Designing a nanobody against a HicA family toxin

The starting design is a nanobody (VHH) of 120 residues, and the model cannot say with confidence how it sits on its target, a bacterial addiction module toxin of the HicA family.

Starting design: ELQLVESGGGLVQAGGSLTVSCAASGDISGIDIMGWSRQAPGKERELVAEITSGGSIKYADTVKGRFTISRDNAKNTLYLQMNSLKPEDTAMYYCAALTRLRKHLYYVHWGQGTQVTVSG

Target: MTYTELTRKLRALGCEFMRPSRGSHEIWHNPRVNKSAAIPHHSGDIPKGTLHVILKQLKISREQIEKA

Computed backbone of the complex, before any changes:
């Protein structure tokens, strides 16, 4: 899953870009649960382990992201 | 677990000054970046200021020259000194900490916020 695919799905689930951060990272926020994650913005697929941690921080299940 | 508690919010007249604080406790190891964000009613949360463990500082353009972020590592406390306050600075001010898990991965932690209200 690329940055573009992930962020499109996150917006569909009600998450929002909040601000840039250190390096290429961006802070994304899930207002429903008041949780955030730092998402790397670069080309290519997000590593599976990194994606897992991002979704866990945002309180988004793998099922939710797959269906989005 | 990491806990962040903001304090020092209140009512202040336009042109006045106020300092808000954020005390970090619990699992404070790995904190790399701390910062302040704010959210006015009906608006998205926006960056105000952030400071890295190395001392690099970033401000939003809307607060440059008026706000000063600082960090007291001995007390694990983050400060935001706000001068020349305007009614548009009225918001809930949130402390954030980014803890580094590895080179390209951070956890993001938020406090519960402290209200700042600027009346004209």

Every structure and effect described here is computed, and none is confirmed by experiment. Residues are numbered sequentially along each chain, with no antibody numbering scheme. Each round mutates the parent, meaning the best design so far, and is judged against it. Mutations carry forward only when a variant becomes the new parent.

Round 1. We begin in the binder's CDR3 loop with L105→W and Y107→L. Without a reliable pose, neither old residue has contacts we can assign. Given these mutations, the model expects diminished binding. The variant has no reliable pose either, so contacts cannot explain the loss.

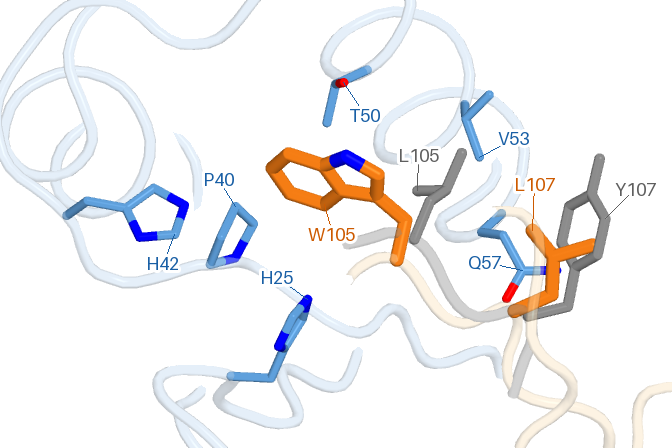
L105→W and Y107→L near target H25, T50, V53 and Q57, with old side chains in gray, new ones in orange and target residues in blue. Each close-up shows one of several predicted models, with close polar atoms joined by dashes; the text counts only contacts that most of the models share.

Round 2. L105→Y replaces the same unplaced leucine with an aromatic ring. For this variant, the predicted strength of binding shrinks. The pose stays uncertain, but because the mutation comes alone, we can infer that leucine suits the position better than tyrosine does.

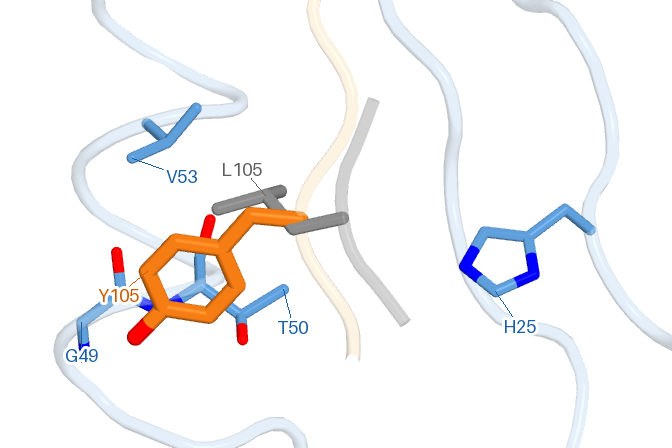
L105→Y beside target H25, G49, T50 and V53.

Round 3. H104→T puts a small polar residue in place of a CDR3 histidine, also without assignable contacts. Predicted binding moves neither up nor down. The variant can be placed, with the backbone of T104 hydrogen bonded to target H25, but that bond alone seems insufficient to bring a gain.

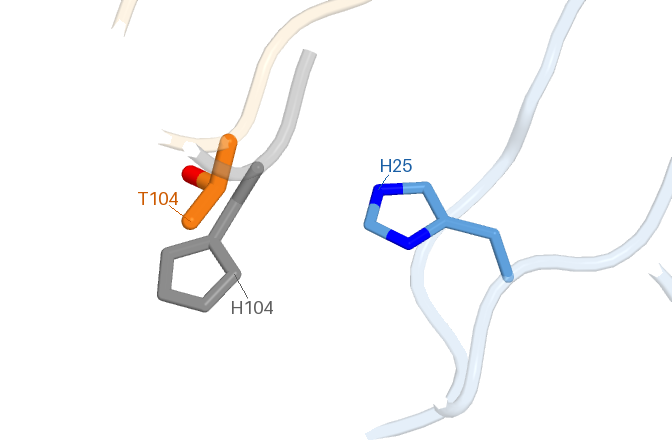
H104→T beside target H25.

Round 4. I33→E in CDR1 and H104→D in CDR3 introduce acids at two positions whose contacts in the parent are unknown. The complex bearing them is predicted to be tighter, and this variant becomes the parent. E33 forms a salt bridge with R19 on a target strand, while D104 rests against target H25 and hydrogen bonds to it through its own backbone. Pairing an acid with the arginine plausibly helps fix the binder in place, although we cannot divide the credit between the mutations.

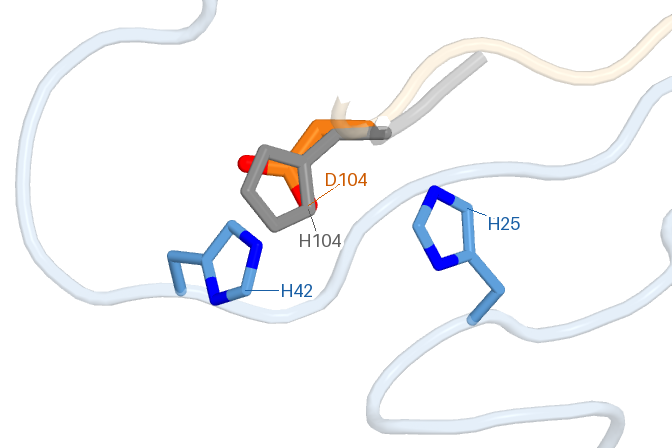
H104→D beside target H25 and H42.

Round 5. D104→L swaps the aspartate, with its packing and backbone bond to target H25, for a hydrophobic residue. This mutation weakens predicted binding. L104 still lies against H25, but the hydrogen bond is gone. Leucine has the same backbone groups as aspartate, so its side chain probably shifts the loop out of bonding position.

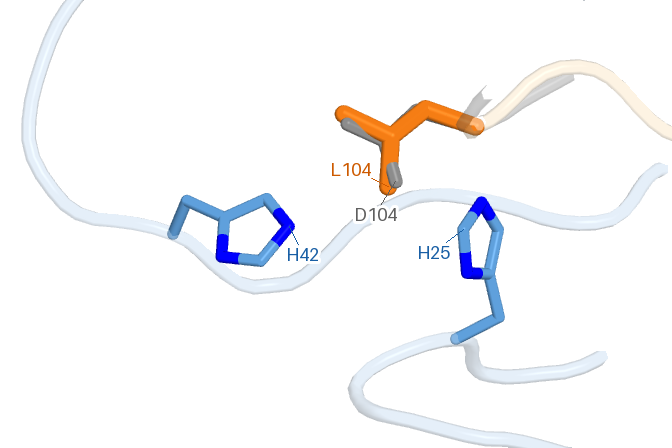
D104→L beside target H25 and H42.

Round 6. L98→M and V108→T alter two CDR3 residues facing the target's strands. L98 touches target I27, while V108 lies against target S36 and A37 and makes a backbone hydrogen bond to Q57. Predicted binding under this pair is severely impaired. The model can no longer place the binder reliably. A more flexible chain at 98 or a hydroxyl at 108 might disturb the packing, but the effects cannot be separated.

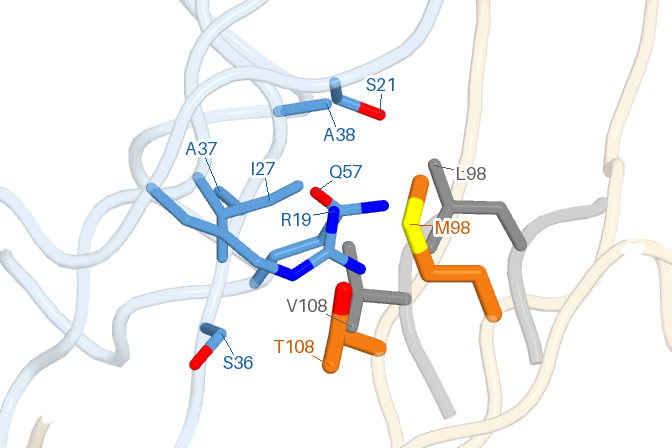
L98→M and V108→T near target I27, S36, A37 and Q57.

Round 7. Y107→R replaces a tyrosine that leans on Q57, in a target helix. Given this mutation, the model expects essentially unaltered binding, and the parent stays. Arginine leans on Q57 too, its long chain perhaps standing in for the ring. Binder V108 loses its backbone bond to Q57 at no evident net cost.

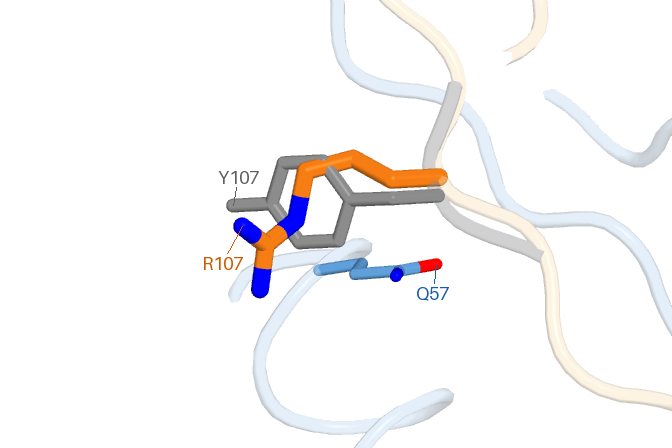
Y107→R beside target Q57.

Round 8. V108→Q puts a longer, polar side chain where valine meets target S36 and A37 and bonds through its backbone to Q57. For this variant, the computed strength of binding falls. Q108 hydrogen bonds to target R19 and touches I27 and S36. Binder Y106 gains contact with target R22, but binder L98 leaves I27 and D104 stops packing against H25. The new bond apparently does not repay the disturbed packing.

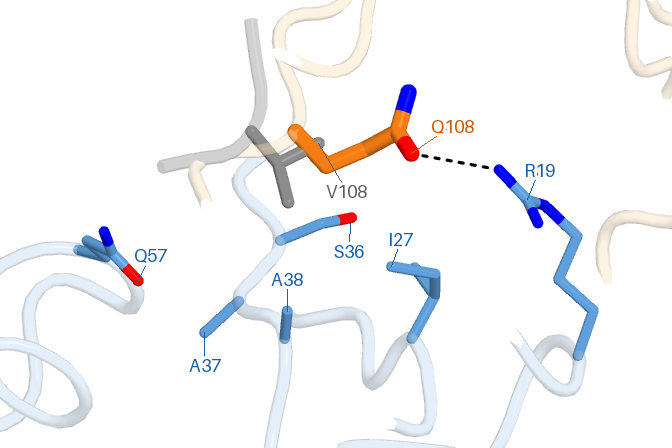
V108→Q among target R19, I27, S36, A37, A38 and Q57.

Round 9. L98→I moves the branch point of the side chain that touches target I27. The predicted direction of binding is upward, and I98 joins the parent. Its partner is still I27, so the contacts do not explain the gain. Branching nearer the backbone may improve the fit or steady the base of CDR3.

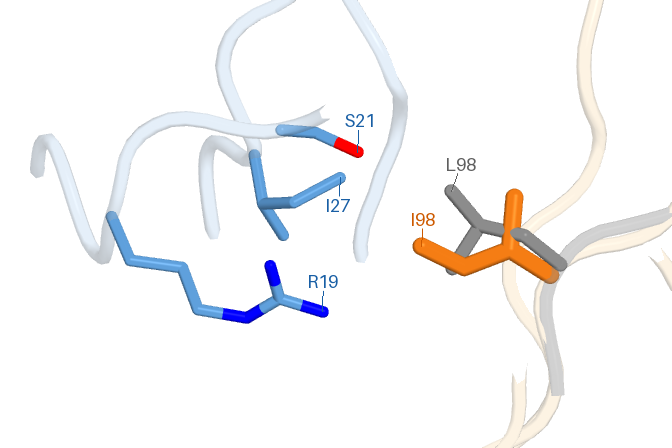
L98→I near target R19, S21 and I27.

Round 10. Y106→E puts an acid in place of a CDR3 tyrosine that lies against target H25 and makes a backbone hydrogen bond to Q57. The resulting complex is predicted to be far looser than the parent's. No trustworthy pose remains, which suggests that the ring helps seat the loop.

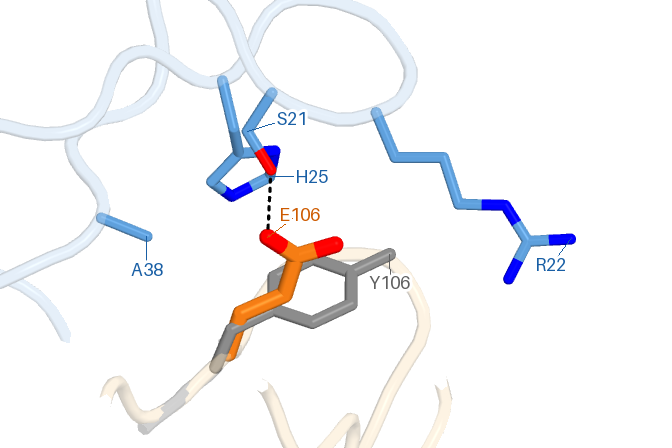
Y106→E near target S21, R22, H25 and A38.

Round 11. D104→G removes the side chain from a residue that both touches target H25 and bonds to it through the backbone. This mutation leaves predicted binding about as it is, and the parent keeps D104. Glycine gives up the packing but retains the hydrogen bond. Leucine does the reverse in round 5 and fares worse, so the backbone bond probably matters more here than the acid.

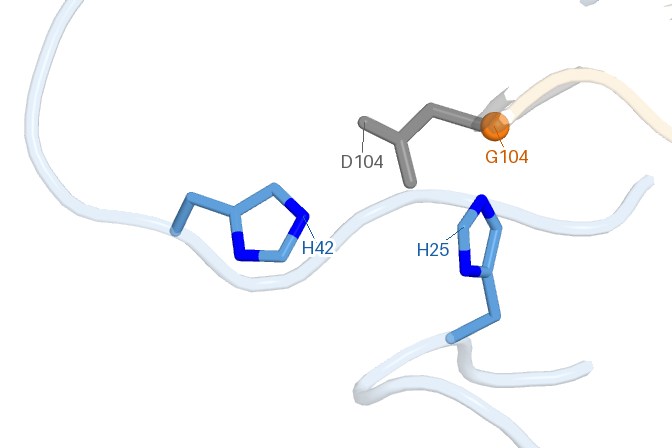
D104→G beside target H25 and H42.

Round 12. Y106→Q gives a neutral amide to the position where tyrosine meets target H25 and bonds through its backbone to Q57. Modelled binding under this mutation is greatly impaired. Yet Q106 touches target H25 and A38 and hydrogen bonds to S21 and the backbone of R22. Binder R100 also comes close to target R22, bringing positive charges together. That repulsion and the missing ring may outweigh the added bonds.

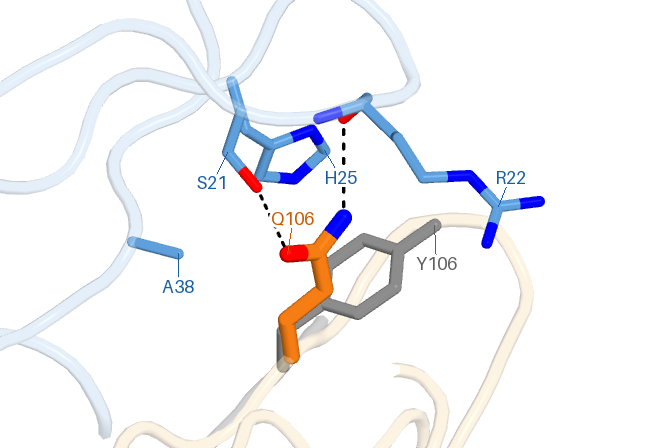
Y106→Q near target S21, R22, H25 and A38.

Round 13. L105→H changes a leucine that, in this parent, sits on the target's helical residues T50 and V53. Given histidine here, the model expects sharply diminished binding. H105 keeps V53 but loses T50. A flat, polar ring is probably a poorer match than leucine for the methyl groups of this patch.

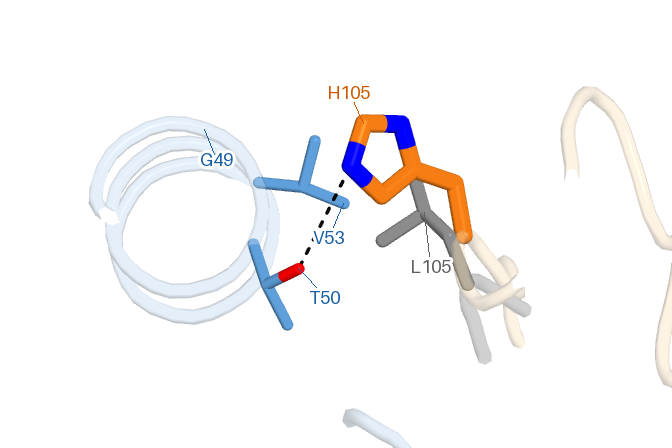
L105→H beside target G49, T50 and V53.

Round 14. V108→Q returns, now with I98 in the parent. The valine still contacts target S36 and A37, with its backbone bonded to Q57. For this variant, the predicted strength of binding drops steeply. This time there is no dependable pose. Glutamine loses with either leucine or isoleucine at 98, supporting the inference that position 108 needs a compact, nonpolar residue.

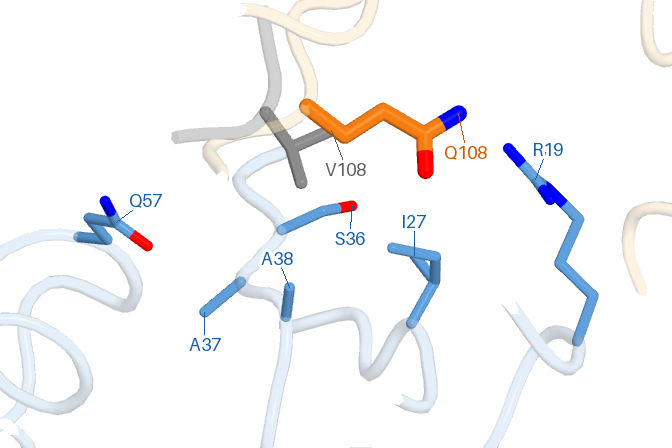
V108→Q near target R19, I27, S36, A37, A38 and Q57.

Round 15. E50→W in CDR2 comes with R102→N in CDR3. E50 forms a salt bridge with target R19, whereas R102 only grazes target G49 and T50. Predicted binding moves downward. W50 lies against R19, and N102 finds no lasting partner. Binder E33 gains a hydrogen bond to target S21, and the framework contacts shift: R45 trades its bond to target N34 for packing against H29, L47 meets target M18, and E44 leaves target E16. The lost salt bridge is a plausible cause, though neither mutation is tested alone.

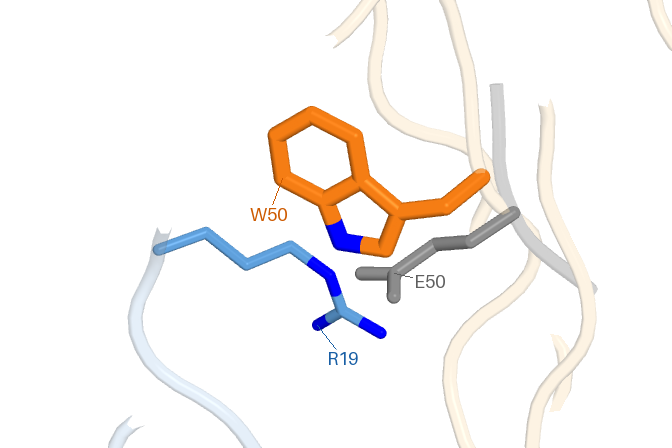
E50→W beside target R19.

Round 16. E50→W is now paired with L105→W, changing both the acid that bridges to target R19 and the leucine on target T50 and V53. This complex is expected to be much looser than the parent's. W50 again rests on R19, while W105 covers target G49, T50 and V53 and hydrogen bonds to T50. Among other shifts, binder D104 loses its backbone bond to target H25, and binder R100 approaches the like charge of target R22. The bulky ring may displace CDR3, compounding the loss of the salt bridge.

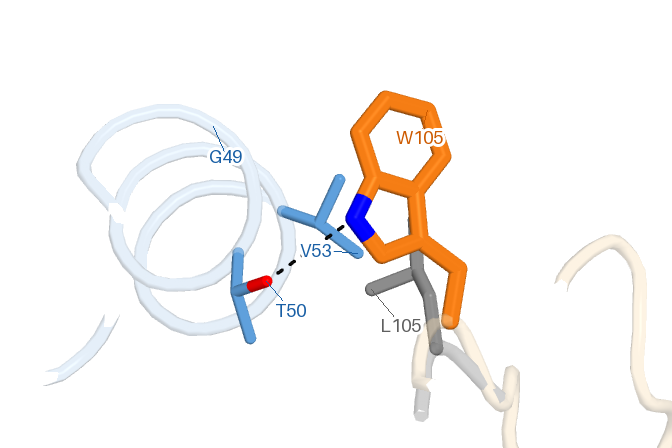
L105→W beside target G49, T50 and V53.

Round 17. D104→T and Y106→S replace two residues that lie against target H25 and make backbone bonds to H25 and Q57, respectively. Computed binding under these mutations is heavily impaired. T104 only brushes target H25, P40 and T50, and S106 scarcely reaches A38 and Q57, although binder E33 gains hydrogen bonds to target S21 and the R22 backbone. Loss of the ring would fit rounds 10 and 12, but the threonine may contribute.

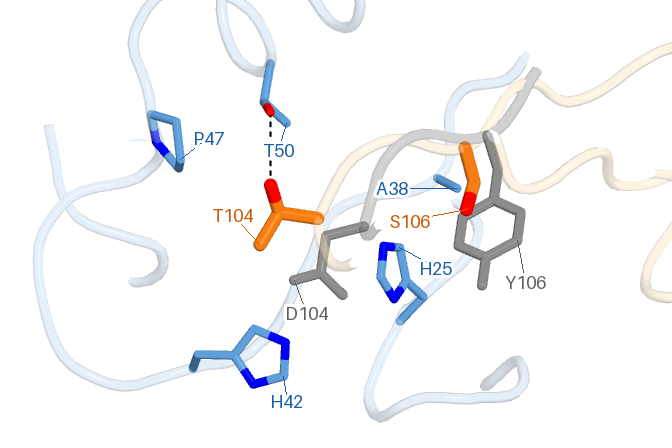
D104→T and Y106→S near target H25, A38, H42, P47 and T50.

Round 18. Y107→L puts a smaller, aliphatic residue where tyrosine now touches target V53 and Q57. This mutation strengthens predicted binding and enters the parent. L107 keeps only the Q57 contact, while its neighbour V108 extends its packing to target A38. Leucine may let this stretch settle closer to the target strand. The same mutation belongs to the losing pair in round 1, so a pair's result in one parent need not hold for each member in another.

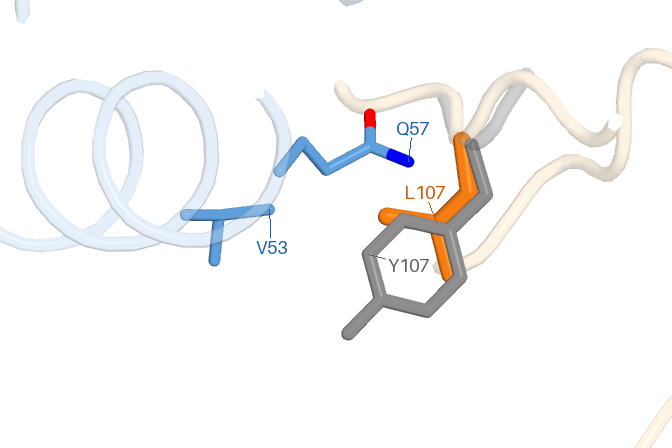
Y107→L beside target V53 and Q57.

Round 19. D104→G and L107→Q change the aspartate whose backbone bonds to target H25 and the leucine resting on target Q57. Given both, the model expects diminished binding. G104 keeps its bond, but Q107 hardly reaches Q57. Binder V108 loses its contact with target A38, which Y106 now touches, and its backbone bond to Q57. Since D104→G alone is neutral in an earlier parent, poorer packing by the polar glutamine is the likelier cause.

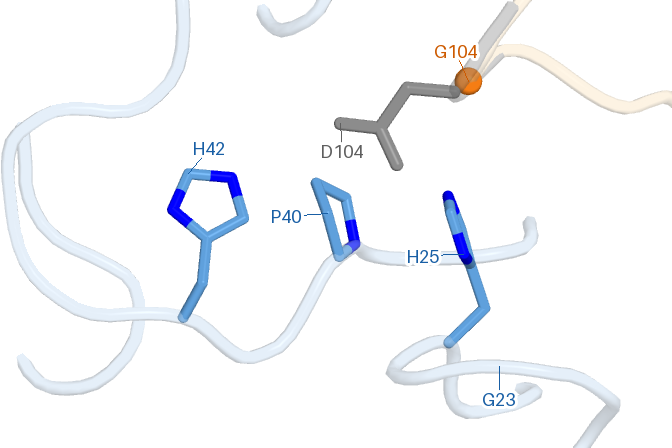
D104→G near target G23, H25, P40 and H42.

The best design is therefore the one from round 18, carrying I33→E, L98→I, H104→D and Y107→L. Its predicted binding is far better than that of the starting design, and its interface is modelled with confidence.

Final design: ELQLVESGGGLVQAGGSLTVSCAASGDISGIDEMGWSRQAPGKERELVAEITSGGSIKYADTVKGRFTISRDNAKNTLYLQMNSLKPEDTAMYYCAAITRLRKDLYLVHWGQGTQVTVSG

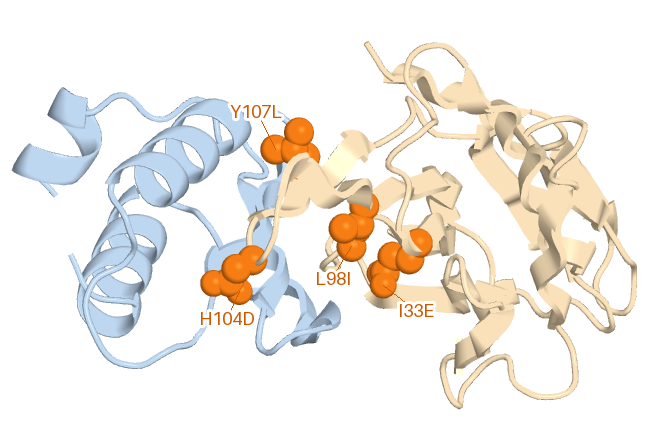
The whole final complex, with the target in pale blue, the binder in pale orange and side chains that differ from the start as orange spheres.

What does this target want from a binder? The predictions favor acids facing its arginines: binder E33 and E50 pair with target R19, and D32 with R22. The framework also takes part, with R45 and W110 lying against target M18 and hydrogen bonding to N34 and S36, respectively, and L47 resting on R19. Binder E44 sits near the like charge of target E16. No round mutates D32 or these framework residues, so their importance is untested.

In CDR3, the predictions favor well-fitted, mostly nonpolar side chains: isoleucine at 98 near target I27, leucine at 105 on T50 and V53, tyrosine at 106 on H25, leucine at 107 on Q57, and valine at 108 across S36, A37 and A38. Position 104 appears to accept aspartate or glycine, both of which keep the backbone bond to target H25.

The predictions disfavor rings at 105, leucine at 104, glutamine at 108 and nonaromatic polar replacements for Y106. On the weaker evidence of paired mutations, they also disfavor glutamine at 107 and giving up the acid at 50. Added hydrogen bonds are not expected to rescue a design that disturbs the packing of CDR3.